Client: The target is a bacterial AbiEi antitoxin N-terminal domain-containing protein.

Target sequence: MNFTASSILPENLGLISYEEKNYSVNISAPERAFLECLHLAPEKLDLVECYQVMEALTTLRPKLLQSLLEQCGSIKVTRLFLYMADKAGHDWYKHLDQSKFDIGKGSRTITQGGVYVPEFQIIVPVELVTL

Starting minibinder: LRLFGRRGGRRRWLLEAFQEFEEGGEPDPEEFRRAFVEALREFVEEARREGASDEEIEEDVALLQVFFAALFESYARLKAQLARRA

Co-folded model of the target and the binder:
């Protein structure tokens, strides 16, 4: 049984396998799980809540993040991840080579009526910006 | 939020399990992760019996996995700090 299904990430990257006598299961490692979470935002999950989760993720593995983000099929997820990681200021963020990521062109409105963040060219809630 | 509020919330379920895990003594972090995997399997099986779509199940699982990751990270950090103070 595979609990990880995402159209924006490679099928076999960032999984943790559990094998039992009668079944096997894959779950997402924290790096993959967070990106899958951003894919559902803002429609299914509040962006402030996503950021609070990001703040807790102090030990993400930069090599795995690099591989996931280089292969990520969502400009939204990539920009939101980089914005939140930069804002949180985790040590692992400094090891990412952002020149390898596809960040697309032009601004992206994530939240209607939000605030423009020039560095990442996204429009997000004021509540997120002021944290 | 819709995943967290309707039946006592899946986030609330995780927080209560974490609290019980701490109160139960010397928790093994890998055992906590394995218990989470079993809970996910049971959740998916139950959701399918109730007629939830694959998409709904995938969304719920994604949210549960990310909240578990944050909870586990916080727990592991606290436990390491307490070990240094002992």
């Amino acid at each position: 049984m595979n609990f990880t299904a995402s159209s924006i990430l490679p099928e076999n990257l960032g999984l943790i396998s559990y094998e039992e006598k009668n079944y096997s299961v894959n779950i997402s490692a924290p790096e993959r799980a967070f990106l899958e979470c951003l894919h559902l935002a803002p429609e299914k999950l509040d962006l402030v809540e996503c950021y609070q989760v990001m703040e807790a993720l102090t030990t993400l593995r930069p090599k795995l993040l690099q591989s996931l983000l280089e292969q990520c099929g969502s400009i939204k997820v990539t920009r939101l991840f980089l914005y939140m990681a930069d804002k949180a200021g985790h040590d692992w963020y400094k090891h990412l080579d952002q020149s390898k990521f596809d960040i697309g062109k032009g601004s992206r409105t994530i939240t209607q009526g939000g605030v423009y963040v020039p560095e990442f060219q996204i429009i997000v809630p004021v509540e997120l910006v002021t944290l | 939020l819709r995943l967290f509020g309707r039946r006592g919330g899946r986030r609330r379920w995780l927080l209560e399990a974490f609290q019980e895990f701490e109160e139960g003594g010397e928790p093994d972090p890998e055992e906590f992760r394995r218990a989470f995997v079993e809970a996910l399997r049971e959740f998916v099986e139950e959701a399918r019996r109730e007629g939830a779509s694959d998409e709904e199940i995938e969304e719920d699982v994604a949210l549960l996995q990310v909240f578990f990751a944050a909870l586990f990270e916080s727990y592991a950090r606290l436990k390491a700090q307490l070990a240094r103070r002992a």

Consultant: Every structure here is computed, and each outcome is a judgment of a predicted interface, not a measurement.

Client: How does R11Q+V37I+R41A fare?

Consultant: It ranks far lower than the starting design, which remains the incumbent. Binder R11 forms a salt bridge with target E49, while V37 and R41, in helix 2, rest on the target's strands: V37 on Y18, V25 and I27, and R41 on Y23. The variant has no reliable placement, and the three substitutions cannot be judged separately.

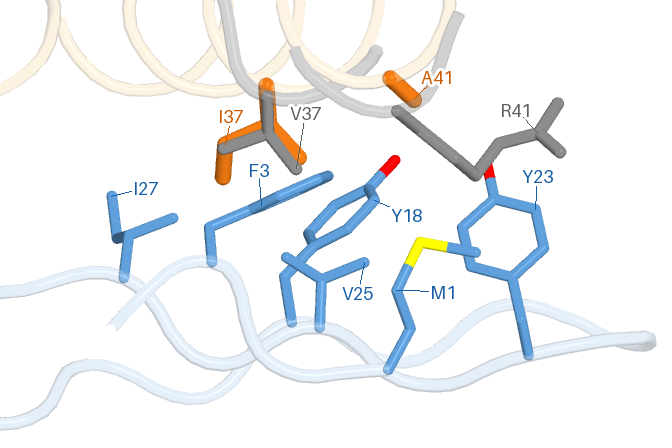
V37I and R41A near target Y18, Y23, V25 and I27, with old side chains gray, new ones orange and target residues blue. In every panel, a dashed line is a polar contact in that particular model; the discussion ignores those that don't recur across predictions.

Client: What about V37K alone?

Consultant: It is predicted to be strongly deleterious. The model cannot settle on a complex, probably because a long, charged lysine replaces valine against the hydrophobic patch of target Y18, V25 and I27.

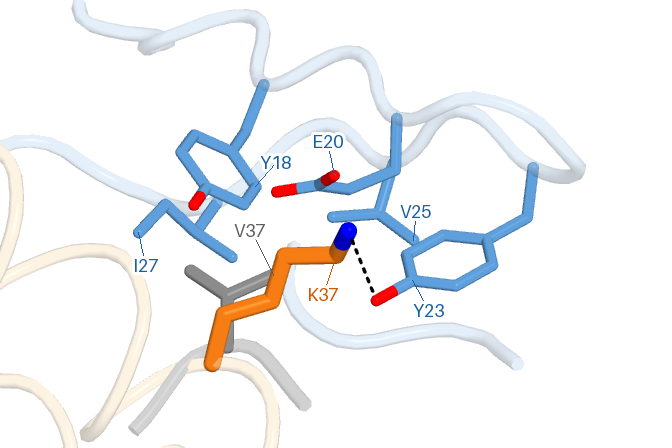
V37K beside target Y18, V25 and I27.

Client: And E30L+E73N?

Consultant: This design is much less likely to bind, by the model. Binder E30 hydrogen-bonds to target Y18, and E73, in helix 3, to both the backbone and side chain of target T59. Leucine cannot hydrogen-bond through its side chain, and asparagine is shorter and uncharged. Either change could explain why no dependable pose emerges.

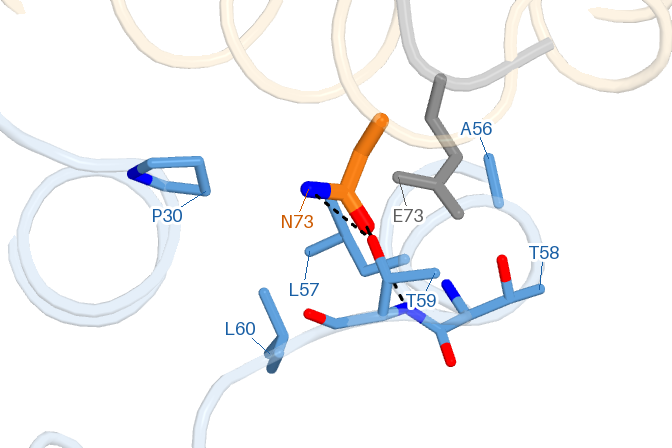
E73N near target L57, T58 and T59.

Client: What does V37M+L40N do?

Consultant: It is predicted to weaken binding greatly, leaving the pose uncertain. Methionine may fit valine's patch poorly, while polar asparagine replaces a binder leucine that lies against the ring of target F3. Both are plausible costs.

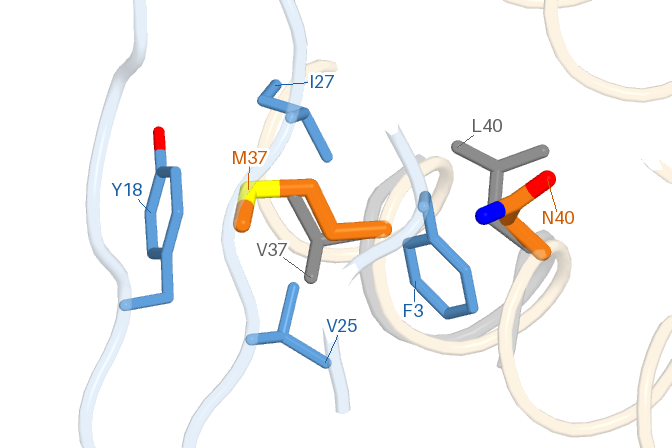
V37M and L40N with target F3, Y18, V25 and I27.

Client: How about E38R+V61S+L63V?

Consultant: It ranks lower. Binder position 38 loses its hydrogen bond to target Y23. In helix 3, S61 only grazes target F3, where valine packs, and V63 keeps target L45 but no longer reaches target L40. Thinner hydrophobic packing is a likely cause, though no substitution is isolated.

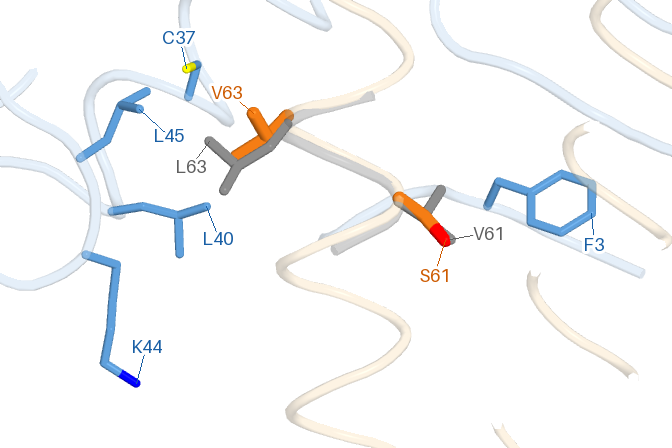
L63V and V61S near target F3, L40 and L45.

Client: And R11F+R41K+E73K?

Consultant: The prediction is strongly deleterious, with no trustworthy pose. Phenylalanine cannot keep the salt bridge to target E49, lysine alters the contact with target Y23, and K73 puts a hydrogen-bond donor where glutamate accepts bonds from target T59. Their shares are unknown.

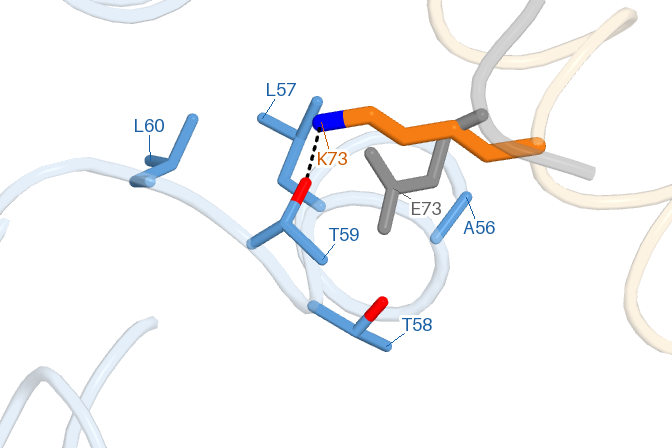
E73K beside target L57, T58 and T59.

Client: What happens with R41H+V66A?

Consultant: It is less likely to bind, by the model. H41 adds target M1 and F3 to the Y23 contact, and binder E73 picks up target L57. However, A66 retains only C37 of valine's partners on the target helix, losing A33 and F34. That loss might outweigh the gains, but the pair cannot establish it.

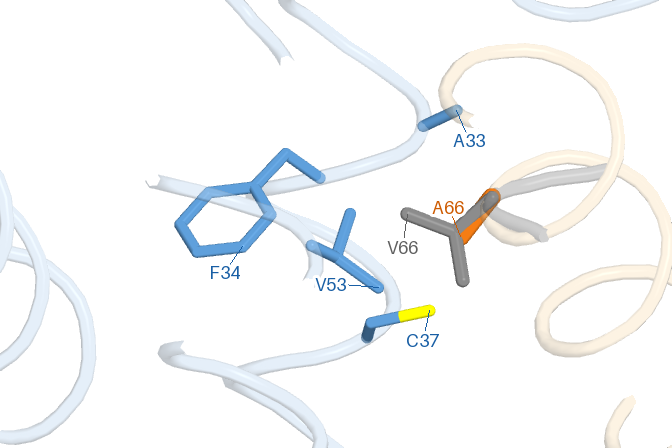
V66A facing target A33, F34 and C37.

Client: What about A62I?

Consultant: It is predicted to be beneficial and becomes the incumbent. Alanine in binder helix 3 scarcely reaches target L40, whereas isoleucine packs against E36, C37 and L40. The larger hydrophobic side chain appears to fill unused space along that target helix.

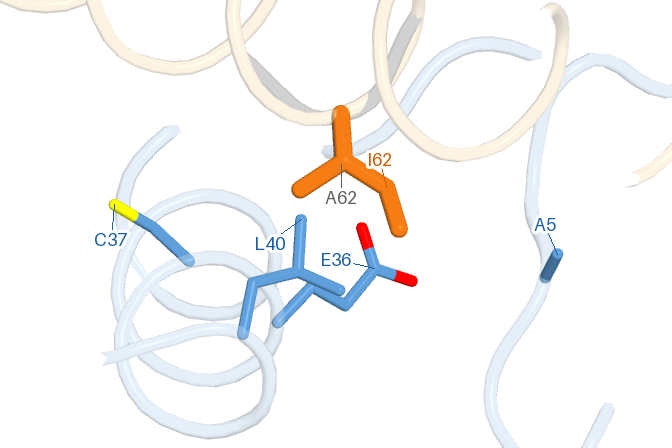
A62I against target E36, C37 and L40.

Client: And E30L+I62L on that background?

Consultant: It ranks far lower, and the model finds no convincing complex. Leucine branches differently and may not reproduce isoleucine's fit against target E36, C37 and L40. But E30L again removes the hydrogen bond to target Y18, so I62L cannot take the blame alone.

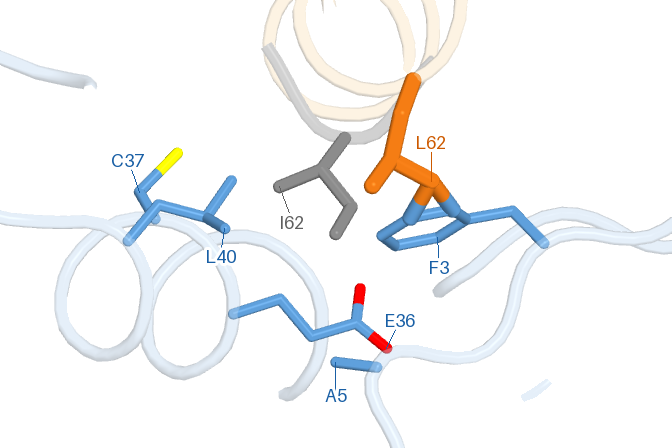
I62L near target E36, C37 and L40.

Client: Does L1A matter?

Consultant: It is predicted to be neutral and is not kept. Neither residue at the binder's N-terminus makes a lasting contact with the target.

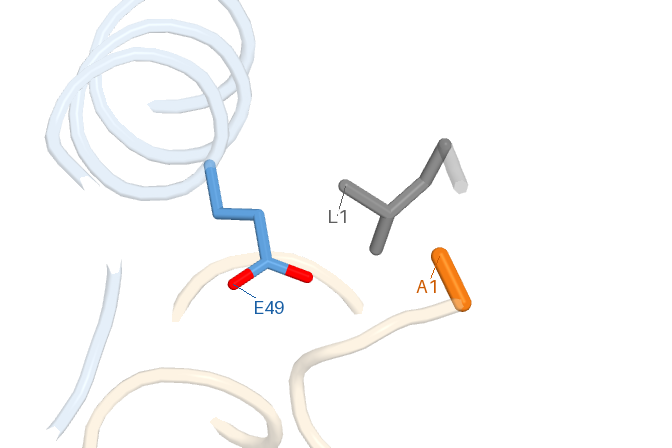
L1A shown with target E49.

Client: What about V66A by itself?

Consultant: It ranks about level, so the incumbent stays. Alanine again keeps target C37 and gives up A33 and F34. Those contacts seem dispensable, at least with binder I62 present, which cautions against blaming V66A alone for the earlier pair's decline.

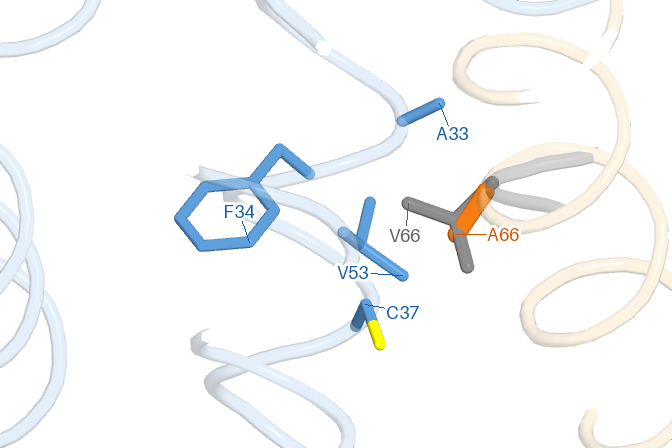
V66A beside target A33, F34 and C37.

Client: And R34W?

Consultant: Predicted binding is essentially unchanged, and it is not adopted. Tryptophan in helix 2 keeps arginine's contact with target Y18 and adds E20. Binder E38 gains a hydrogen bond to target Y23, while E30 loses its bond to Y18, so the changes may cancel.

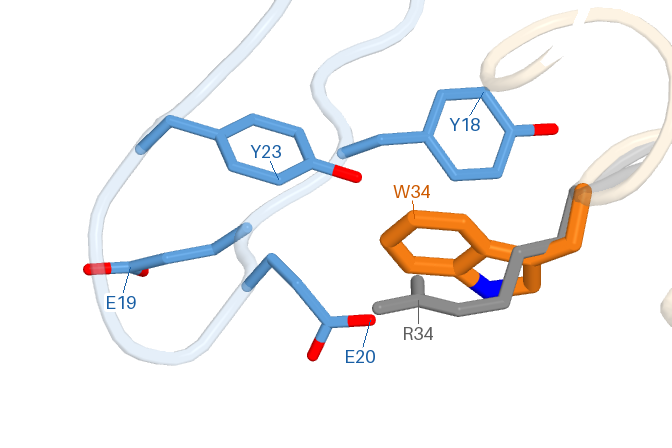
R34W near target Y18, E20 and Y23.

Client: How does R7N+R34A+R41H do?

Consultant: It is predicted to strengthen binding, and all three substitutions carry forward. In helix 1, R7 has no stable partner, but N7 hydrogen-bonds to the backbone of target K44 and packs against L45. A34 only brushes target Y18. H41 rests on target Y23, replacing the incumbent arginine's F3 contact and E20 salt bridge, and binder I62 loses target C37. The new N7 contacts are an attractive explanation, but nothing isolates them.

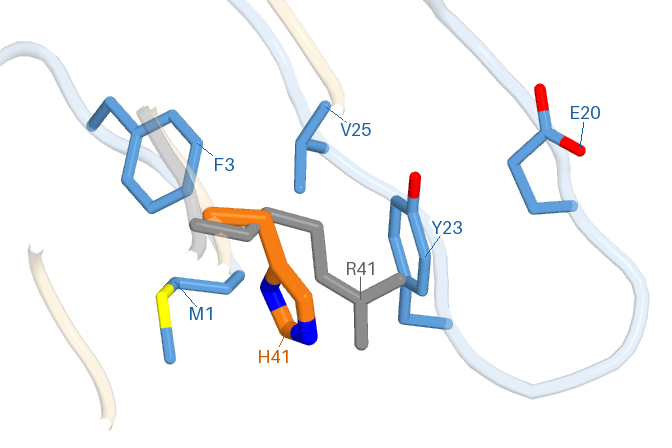
R41H among target F3, E20 and Y23.

Client: What of G5E+E73D?

Consultant: The prediction is neutral, leaving the incumbent in place. Binder position 5 loses only a glancing contact with target E49. D73 packs less widely than glutamate but still hydrogen-bonds to target T58 and T59, and binder Q65 and R77 gain bonds to target S28 and T58, respectively. A shorter carboxylate apparently serves this loop too.

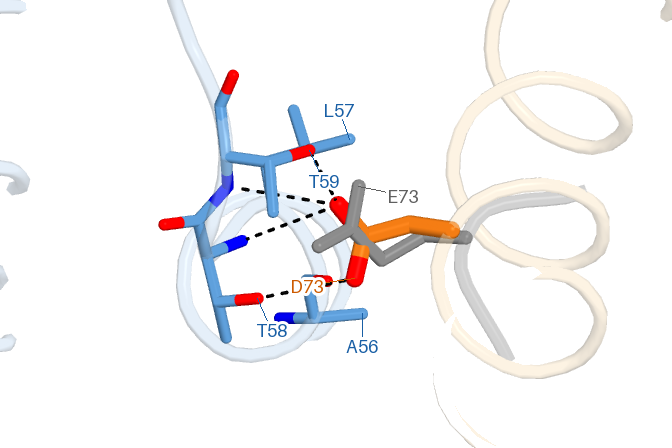
E73D with target L57, T58 and T59.

Client: And L1A on the current incumbent?

Consultant: Its rank hardly moves, and it is again left out. Position 1 still has no persistent target contact. Binder R77 gains a hydrogen bond to target T58, without evident benefit.

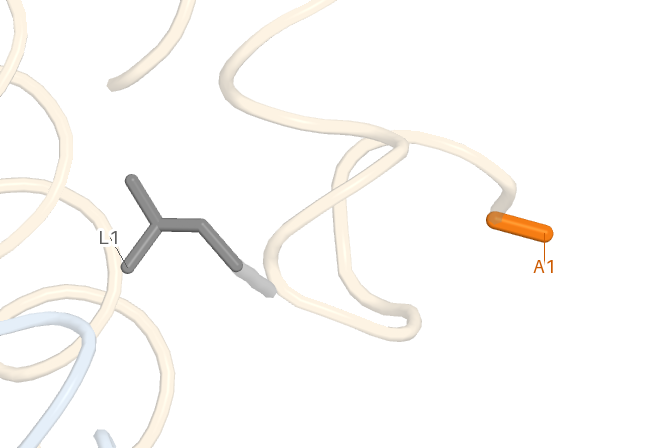
L1A, with no target residue close enough to draw.

Client: What about E30Q+I62L+E73R?

Consultant: It is predicted to weaken binding sharply, and no reliable pose forms. Binder E30 has little contact with target Y18 by now, so the likelier causes are I62L, reshaping the contact with target E36 and L40, and E73R, reversing the charge at target T58 and T59. Neither is separated from the other substitutions.

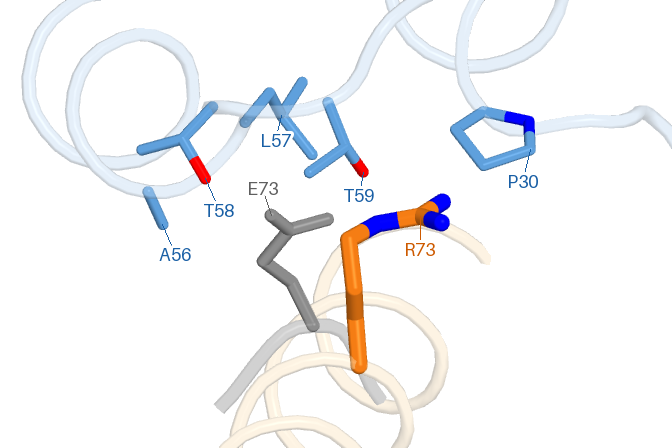
E73R near target L57, T58 and T59.

Client: How does R6N+E38R compare?

Consultant: It ranks higher and becomes the incumbent, though the contacts do not explain why. In the binder's opening loop, N6 gives up arginine's hydrogen bonds to the backbone of target P42 and E43, and its packing on D46. R38 merely skims target E20 and Y23. Binder R77 gains the bond to target T58, while E59 loses target L40.

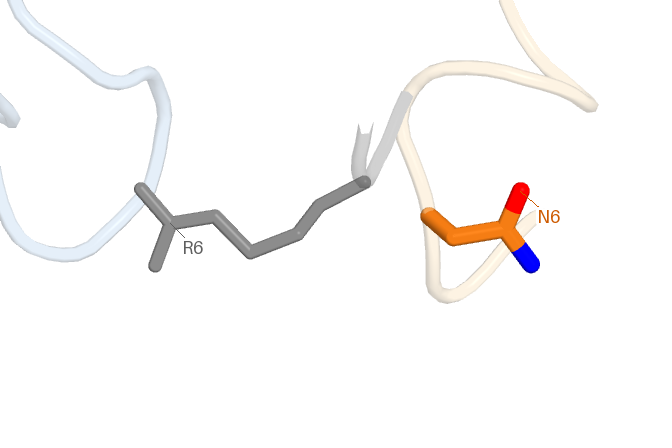
R6N, with no target residue near enough to show.

Client: And E58R+E59D?

Consultant: It is predicted to be neutral and is not retained. Binder position 58 stays at the fringe, near target A5, with either charge. D59 preserves the salt bridge to target K44 and packs on target L40, and binder I62 regains target C37. Keeping the negative charge plausibly matters more than side-chain length.

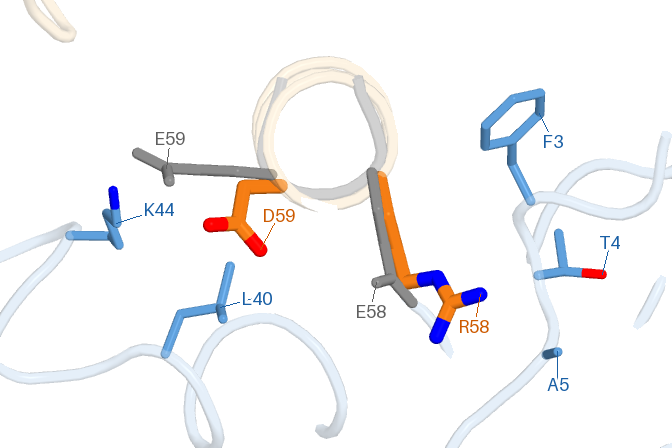
E58R and E59D near target F3, A5, L40 and K44.

Client: Which design is best overall?

Consultant: The one carrying R6N+R7N+R34A+E38R+R41H+A62I. It ranks far higher than the start, with a confidently predicted interface.

Final sequence: LRLFGNNGGRRRWLLEAFQEFEEGGEPDPEEFRAAFVRALHEFVEEARREGASDEEIEEDVILLQVFFAALFESYARLKAQLARRA

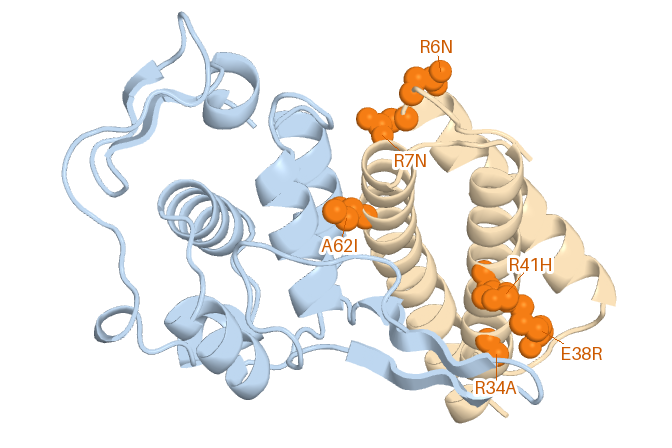
The final complex, with the target pale blue, the binder pale orange and side chains that differ from the start as orange spheres.

Client: What does this target want from a binder?

Consultant: The predictions favor a hydrophobic center with polar anchors around it. The clearest preferences are isoleucine over alanine at binder 62, against target E36 and L40, and valine over lysine at 37, against target Y18 and I27. Binder L40, H41, V44 and V61 cover target F3, while L63 and F67 meet target L45, although these are not tested singly.

Around that center, the favored design has N7 at the backbone of target K44, R11 paired with target E49, and Q65 bonded to target S28. Acids at binder 59 and 73 face target K44 and the T58–T59 loop, respectively, and aspartate is tolerated at both. Binder positions 1, 34, 58 and 66 accept the changes tried in at least one background.

The predictions argue most directly against lysine at 37. They also disfavor every design that replaces R11 or E30, loses the acid at 73, puts leucine at 62, or makes 40 or 61 polar, though those warnings all come from combined substitutions.